# A nanobody against prefoldin subunit 1

The binder covered a largely helical surface of prefoldin subunit 1 from Chlorellaceae, where small alanines lay beside an exposed phenylalanine and charged residues lined the edges.

Target sequence: MAEEEKRQIARTLKQEYDEKQARLRNLEQQKRAVEASLRRAAFTAAQLDEMPEDVRTYRAVGKAYFLQPKSAIMGHLEEAVRGSDGELKKLSSSREALAKAADSLRGELTEVVASLRRG

Starting nanobody: QVQLVESGGGLVQPGGSLRLSCAASGSDFSLVSMGWYRQAPGKQRELVAHISSGGSTKYADSVKGRFTISRDNAKNTVYLQMNSLKPEDTAVYYCNEQLTIRFRALGRSRPVNLSWGQGTQVTVSS

In silico complex, binder last:
Amino acid sequence: MAEEEKRQIARTLKQEYDEKQARLRNLEQQKRAVEASLRRAAFTAAQLDEMPEDVRTYRAVGKAYFLQPKSAIMGHLEEAVRGSDGELKKLSSSREALAKAADSLRGELTEVVASLRRG
Amino acid sequence: QVQLVESGGGLVQPGGSLRLSCAASGSDFSLVSMGWYRQAPGKQRELVAHISSGGSTKYADSVKGRFTISRDNAKNTVYLQMNSLKPEDTAVYYCNEQLTIRFRALGRSRPVNLSWGQGTQVTVSS
């Protein structure tokens, strides 16, 4: 009876722990993707900042060319950097909370398993 | 993908010293600024020390004269030498990679946090 109840508790804790670990892996994947996007936008902005203000040019040729002013491109990059930075903060907070919950479950599971081994 | 791995944390008595290391992989290390931040339980993460790509350093007032940040671009590593440690230095220390971007519309440089390490615990107690 008491041993069987402890076994059930262990199974439930294990299931919850595994679920949180899977969610942690998903959050890490999302964080890596946002970090890569932020990195690309930030380095592009840094390189573009070094260019002259008058990089915008029109060439009248038989084929069409699309040009945007440097300031417009910099504005879009600035918004992308801000958005990605904000998203990373949210993802990091969620990851931290989830990791703490997973660690708590691991501790509880260890206690129950140790109790079962003692008898 | 960039990975930052901190090491060198531990338990030390007040007045002692520790040297933290942060090894970067996959980074454009010579192009970025590096920083050390710390977070004590229940507190906000705060800047401890910063070193630019060119080697210029900045320190929080609470650690000036006691901590020294340095970098070795050949090893893609940044260091934090912590001397005269106090109990209030107890925290998780995080390595951070930054890039400063000038947004010409505002006429100001703004740092962008590119990557963070997982952290290393520093505990200063008797």

All structures and outcomes described here were computed predictions, not experimental measurements. Residues are numbered sequentially along each chain, without an antibody numbering scheme.

Initially, the binder's CDR1 residues D28, L31 and V32 gathered around target F43. In CDR3, E97 formed a salt bridge with target R39, while L99, I101, F103, V112 and L114 presented nonpolar side chains. Each round made substitutions in the template, the best design so far.

## Round 1: L99M and F103A

The predicted consequence of L99M and F103A for complex formation was a loss. Binder M99 still met target A42 and F43, but A103 only grazed target E78, where the ring had rested. Binder I101 also exchanged target A45 for V81. Losing the ring may have reduced the buried surface.

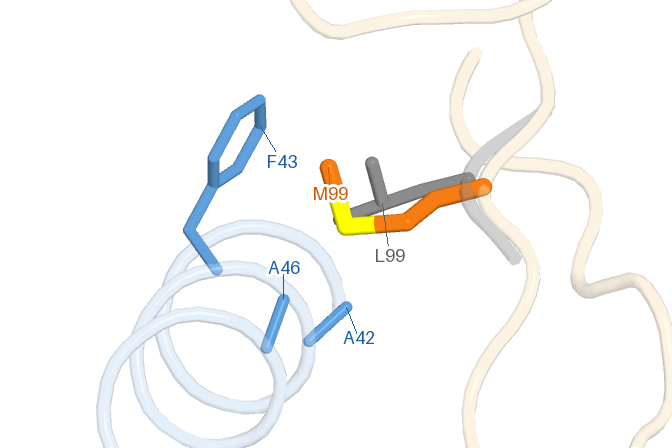
L99M beside target A42, F43 and A46, with the old side chain gray, the new one orange and target residues blue. In every panel, a dashed line is a polar contact in that particular model; the text follows the consensus of the predictions, so the two can differ.

## Round 2: I101F and F103L

With I101F and F103L, the binder was predicted to bind less tightly. Binder I101 had fitted against target A42 and A45, and F103 against E78. The variant could not be placed reliably, so crowding by the larger F101 remained a conjecture.

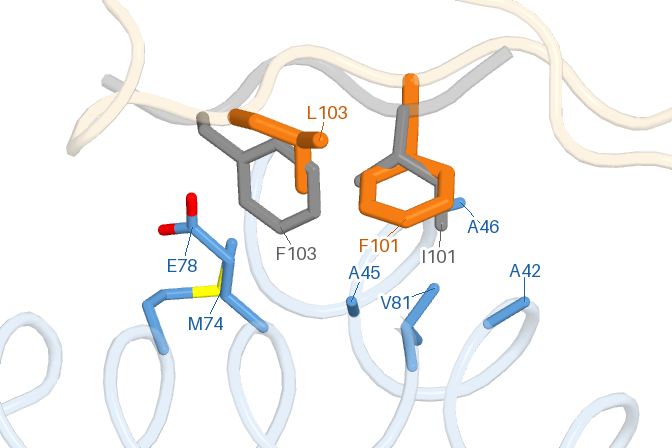
I101F and F103L near target A42, A45 and E78.

## Round 3: I101V and N113A

Relative to the template, I101V and N113A made the modelled interaction neither clearly stronger nor weaker, and were not kept. The shorter V101 retained target A45 but lost A42, while CDR3 position 113 skimmed target L38 as before. A little trimming seemed tolerable.

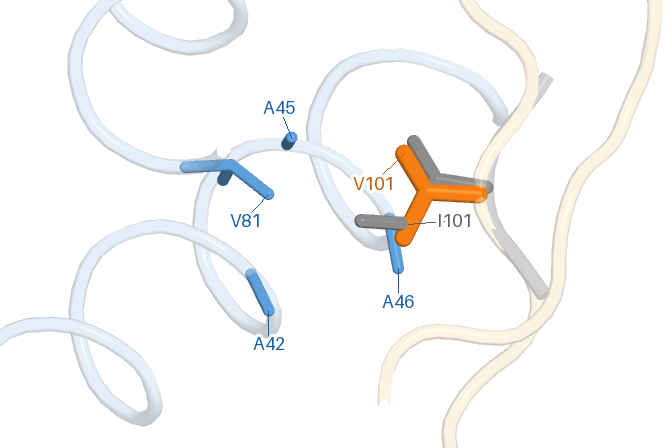
I101V near target A42, A45, A46 and V81.

## Round 4: F103Y and L106G

The F103Y and L106G variant was predicted to bind better and became the template. Binder Y103 kept an aromatic ring against target E78, while G106 gave up leucine's marginal contact with that residue. The added hydroxyl or a more flexible CDR3 might have helped, but the contacts did not explain the gain.

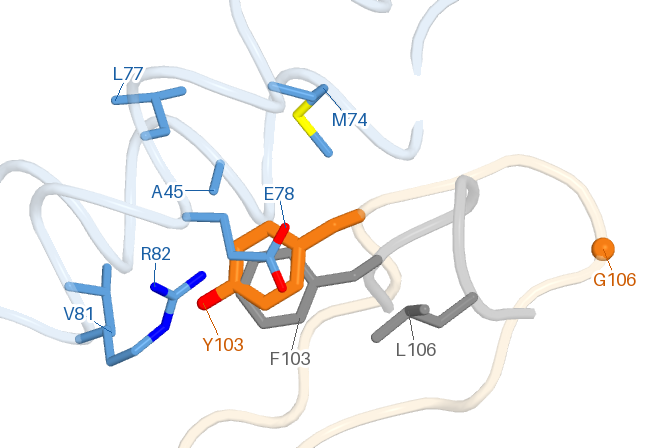
F103Y and L106G near target M74, E78, V81 and R82.

## Round 5: S27P and L99R

S27P and L99R brought a large loss in predicted binding, with no dependable placement of the binder. S27 in CDR1 had made no lasting contact, whereas L99 had covered target A42, F43 and A46. A charge probably suited this nonpolar patch poorly, though proline could also have distorted CDR1.

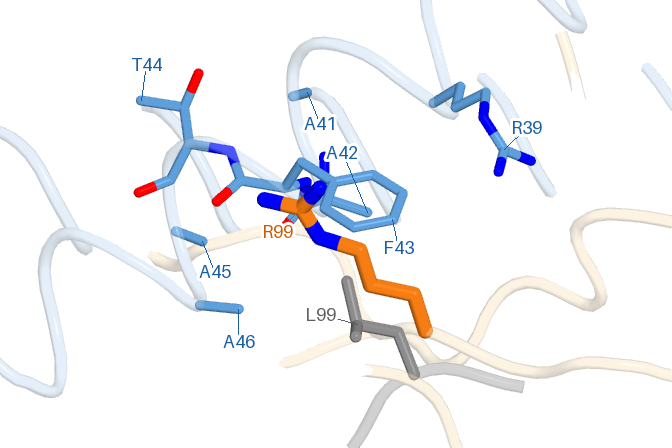
L99R laid onto the template's pose, near target A42, F43 and A46.

## Round 6: L31I and P111I

With L31I and P111I, the binder was expected to bind far less tightly. Binder position 31 still touched target F43, and CDR3 position 111 made no persistent contact in either form. The contacts thus offered no explanation, although proline's rigidity may have supported the loop's shape.

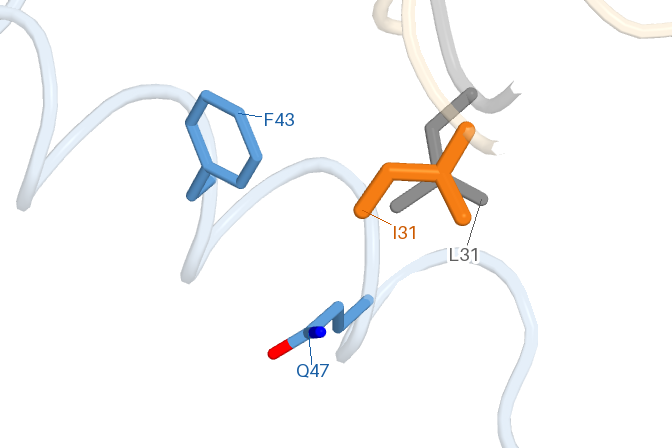
L31I beside target F43 and Q47.

## Round 7: S27Y and S115P

Compared with the template, S27Y and S115P made the predicted interaction much weaker and left its geometry uncertain. Binder S27 had lacked a stable contact, and S115 had only brushed target R39. Proline might have strained the backbone beside binder L114, or tyrosine might have crowded the interface's edge.

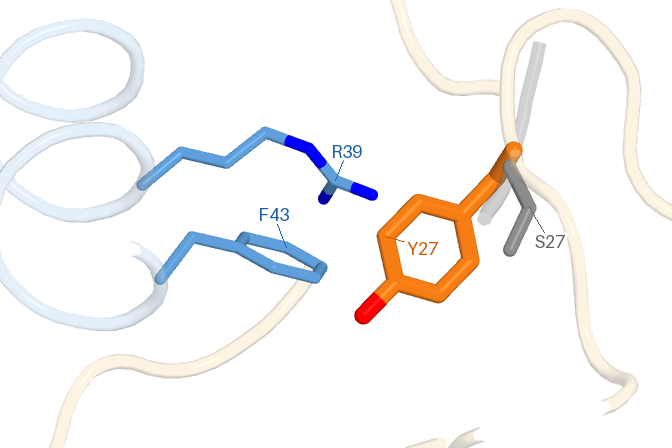
S27Y laid onto the template's pose, near target R39 and F43.

## Round 8: S27R and Y103R

For the S27R and Y103R variant, computed binding was far worse, and no reliable arrangement emerged. Binder Y103 had lain against target E78, so arginine there might have seemed complementary. Losing the ring, or bringing binder R27 near the like charge of target R39, possibly outweighed any attraction.

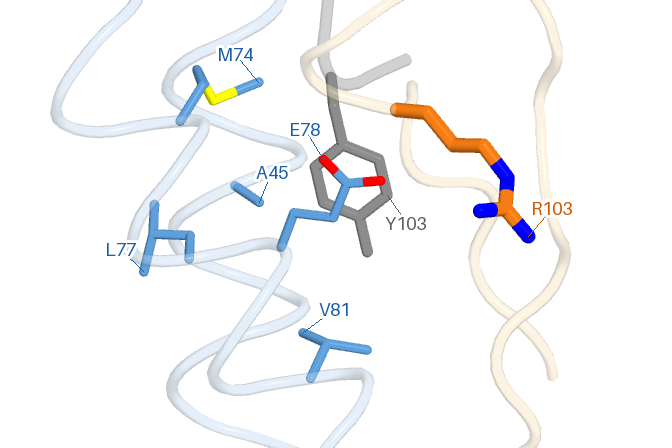
Y103R laid onto the template's pose, near target A45, E78 and V81.

## Round 9: Y103N and N113S

The modelled effect of Y103N and N113S on complex formation was a large loss. Binder N103 no longer held target E78, and L114 lost target R39, while S113 stayed marginal at target L38. A small polar amide was probably a poor replacement for a broad ring.

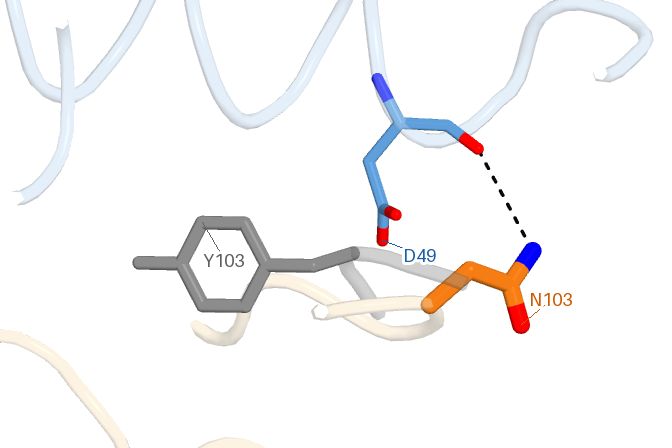
Y103N near target D49, with the old binder laid onto the new pose.

## Round 10: D28E and N113H

With D28E and N113H, the binder was predicted to bind about as tightly, and the template stood. The longer E28 kept target F43 and added a salt bridge to R39, while H113 still scarcely reached target L38. Exposed salt bridges often yield little because water competes for both charges.

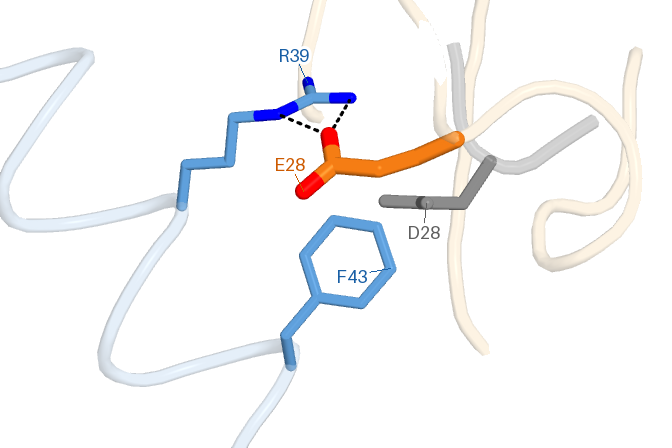
D28E beside target R39 and F43.

## Round 11: S27T and Y103H

Relative to the template, S27T and Y103H weakened the computed interaction. Binder T27 gained a hydrogen bond to target R39, but D28 lost target F43. H103 traded tyrosine's firm contact with target E78 for glancing ones with D49, M74 and E78, suggesting that the smaller, more polar ring fitted less well.

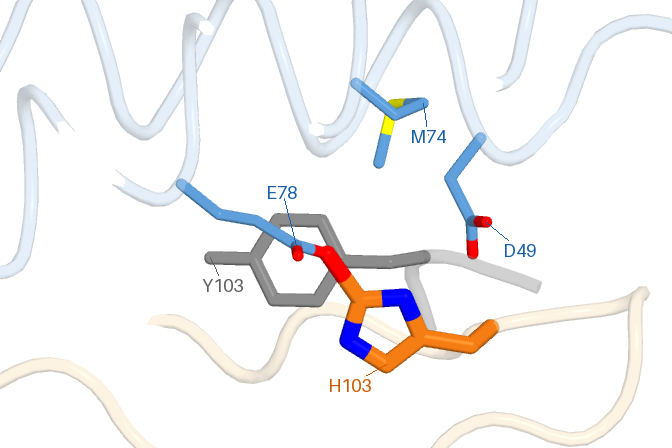
Y103H near target D49, M74 and E78, with the old binder laid onto the new pose.

## Round 12: D28V and L99Y

The D28V and L99Y variant bound worse in the prediction, and its pose shifted. Binder Y99 left target F43, reached A45 and hydrogen-bonded to E78, while V28 touched target F43 and Q47. Binder L31 moved from target F43 to A46 and E50, and I101 lost target A42 and A45. The new contacts apparently did not repay those displaced.

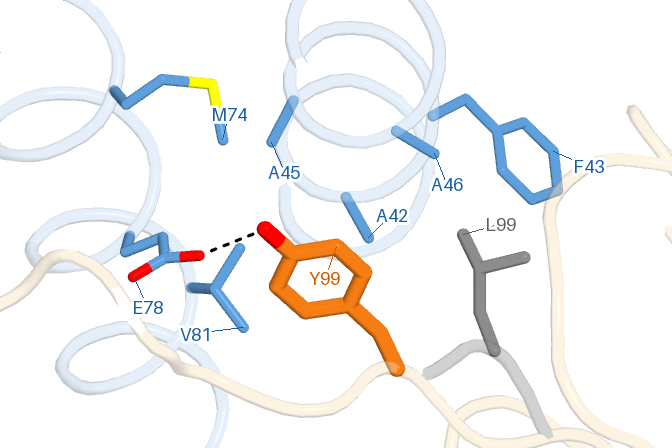
L99Y among target A42, F43, A45, A46 and E78.

## Round 13: I101V and L114F

I101V and L114F caused a large predicted loss of binding, leaving no trustworthy pose. Binder L114 had nestled against target R39 and F43. Because I101V had been tolerated in round 3, suspicion fell on the bulkier, more rigid F114.

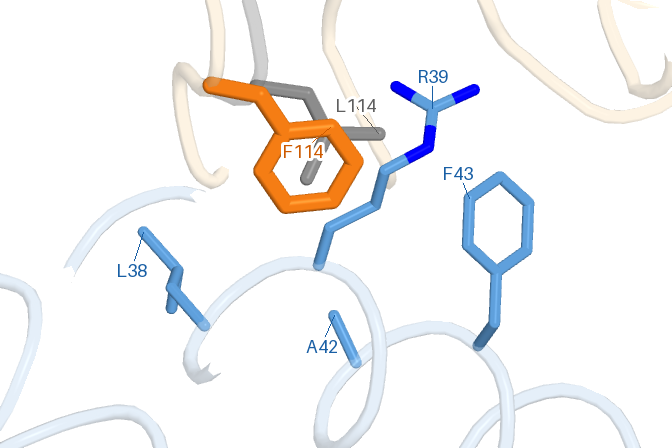
L114F near target L38, R39, A42 and F43.

## Round 14: D28H and L31I

With D28H and L31I, the modelled binder held about as tightly, and neither substitution was retained. Both positions stayed against target F43, and binder S115 gained a hydrogen bond to target R39. This tolerance of I31 pointed toward P111I as the likelier problem in round 6.

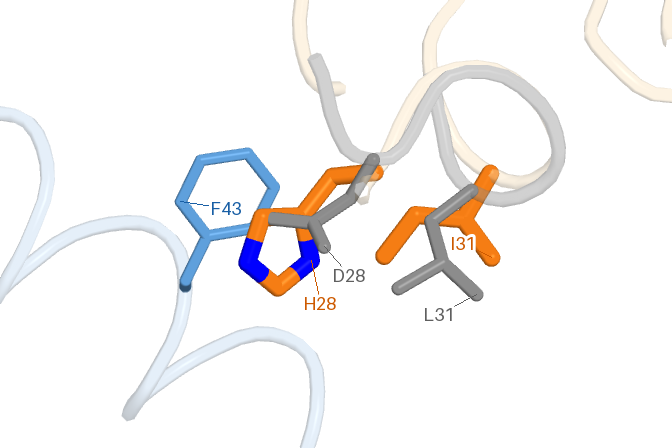
D28H and L31I beside target F43.

## Round 15: Y103L and L114R

Against the template, Y103L and L114R made the predicted interaction much weaker, and the complex could not be modelled with confidence. The binder lost its ring at target E78 and acquired a positive charge where L114 had met target R39 and F43. Either change could have been costly.

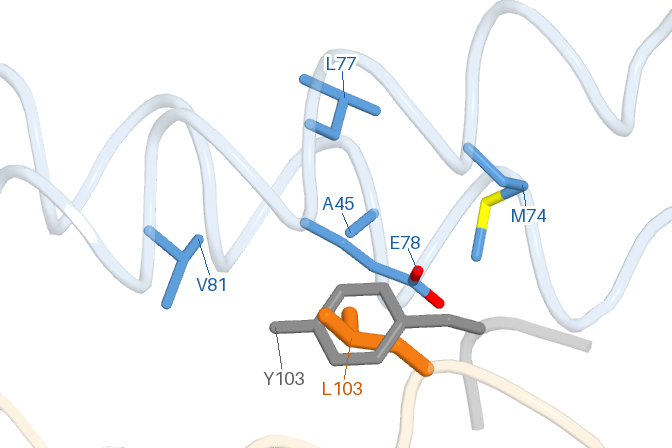
Y103L near target A45, E78 and V81.

## Round 16: Y103F and N113Y

For the Y103F and N113Y variant, predicted binding was better, and it became the template. The restored F103 touched target A45 and V81 as well as E78, and binder R102 gained a backbone hydrogen bond to target D49. Y113, like asparagine, only brushed target L38. The loop may have settled more closely, but neither substitution could be credited alone.

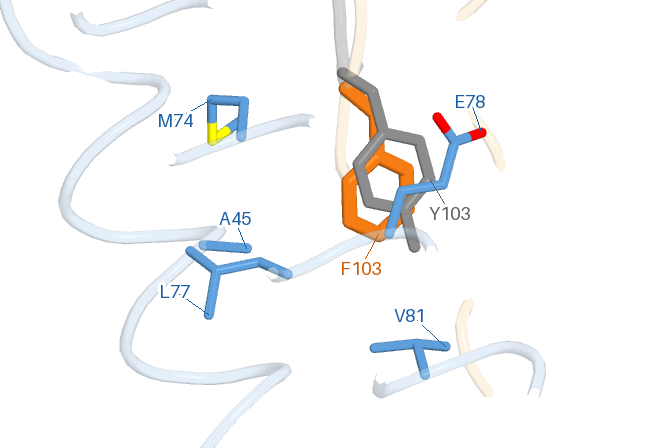
Y103F near target A45, E78 and V81.

## Round 17: F103L and L114F

The computed consequence of F103L and L114F was a large loss of binding, with no credible placement. Binder F103 had spanned target A45, E78 and V81, and L114 had adjoined R39 and F43. Swapping the side chains preserved overall composition, suggesting that shape mattered at these sites.

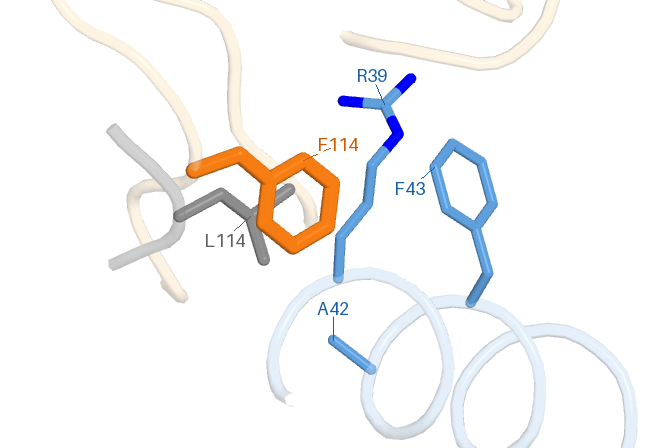
L114F beside target R39, A42 and F43.

## Round 18: V112M and L114W

With V112M and L114W, the binder was predicted to bind far less tightly. M112 kept target V81, but W114 lost target R39 and F43. Binder Y113 now engaged R39, while D28 lost its salt bridge to that residue. Tryptophan was probably too large for leucine's place.

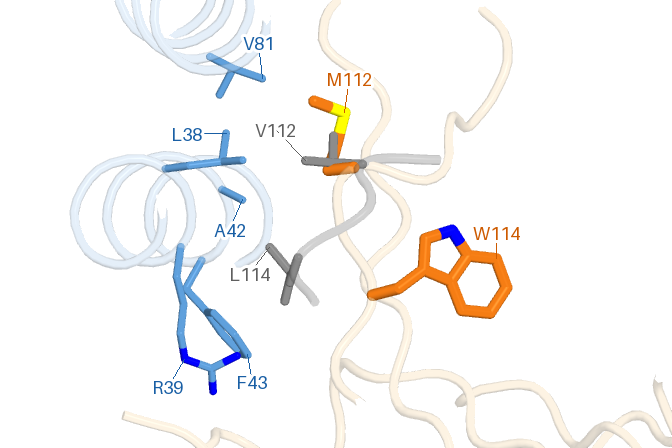
V112M and L114W near target R39, F43 and V81.

## The resulting design

The best design came from round 16. It differed from the start only by L106G and N113Y, since position 103 had returned to phenylalanine. Its predicted binding was far better than the start's, with moderate confidence in the interface.

Final sequence: QVQLVESGGGLVQPGGSLRLSCAASGSDFSLVSMGWYRQAPGKQRELVAHISSGGSTKYADSVKGRFTISRDNAKNTVYLQMNSLKPEDTAVYYCNEQLTIRFRAGGRSRPVYLSWGQGTQVTVSS

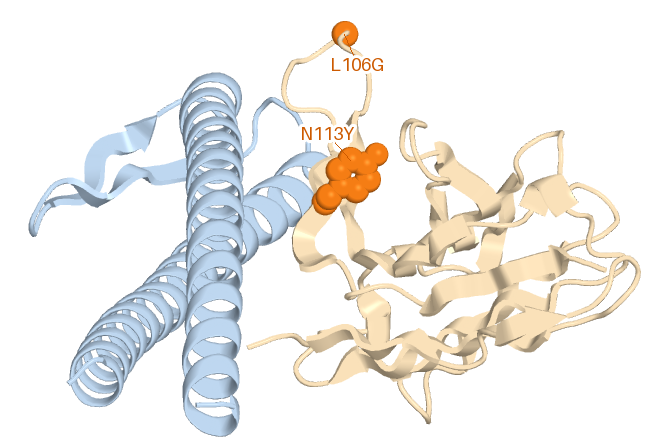
The whole final complex, with the target pale blue, the binder pale orange and side chains that differ from the start as orange spheres.

## What this target wants from a binder

The predictions favored closely fitting nonpolar side chains in CDR3: leucine at 99 against target A42 and F43, isoleucine or valine at 101 over the alanine patch, and leucine at 114 against target R39 and F43. Binder position 103 did best with phenylalanine or tyrosine against target E78. Around this core, binder L31 and V32 covered target F43, V112 met target V81, and the acidic D28 and E97 paired with target R39. Positions 28 and 113 tolerated variety, and the retained G106 and Y113 may have acted through loop shape.

Because substitutions came in pairs, individual effects remained inferences. With that caution, the predictions favored keeping binder P111 and avoiding arginine or aromatic bulk at 99 and 114, smaller or charged side chains at 103, and new prolines beside interface residues.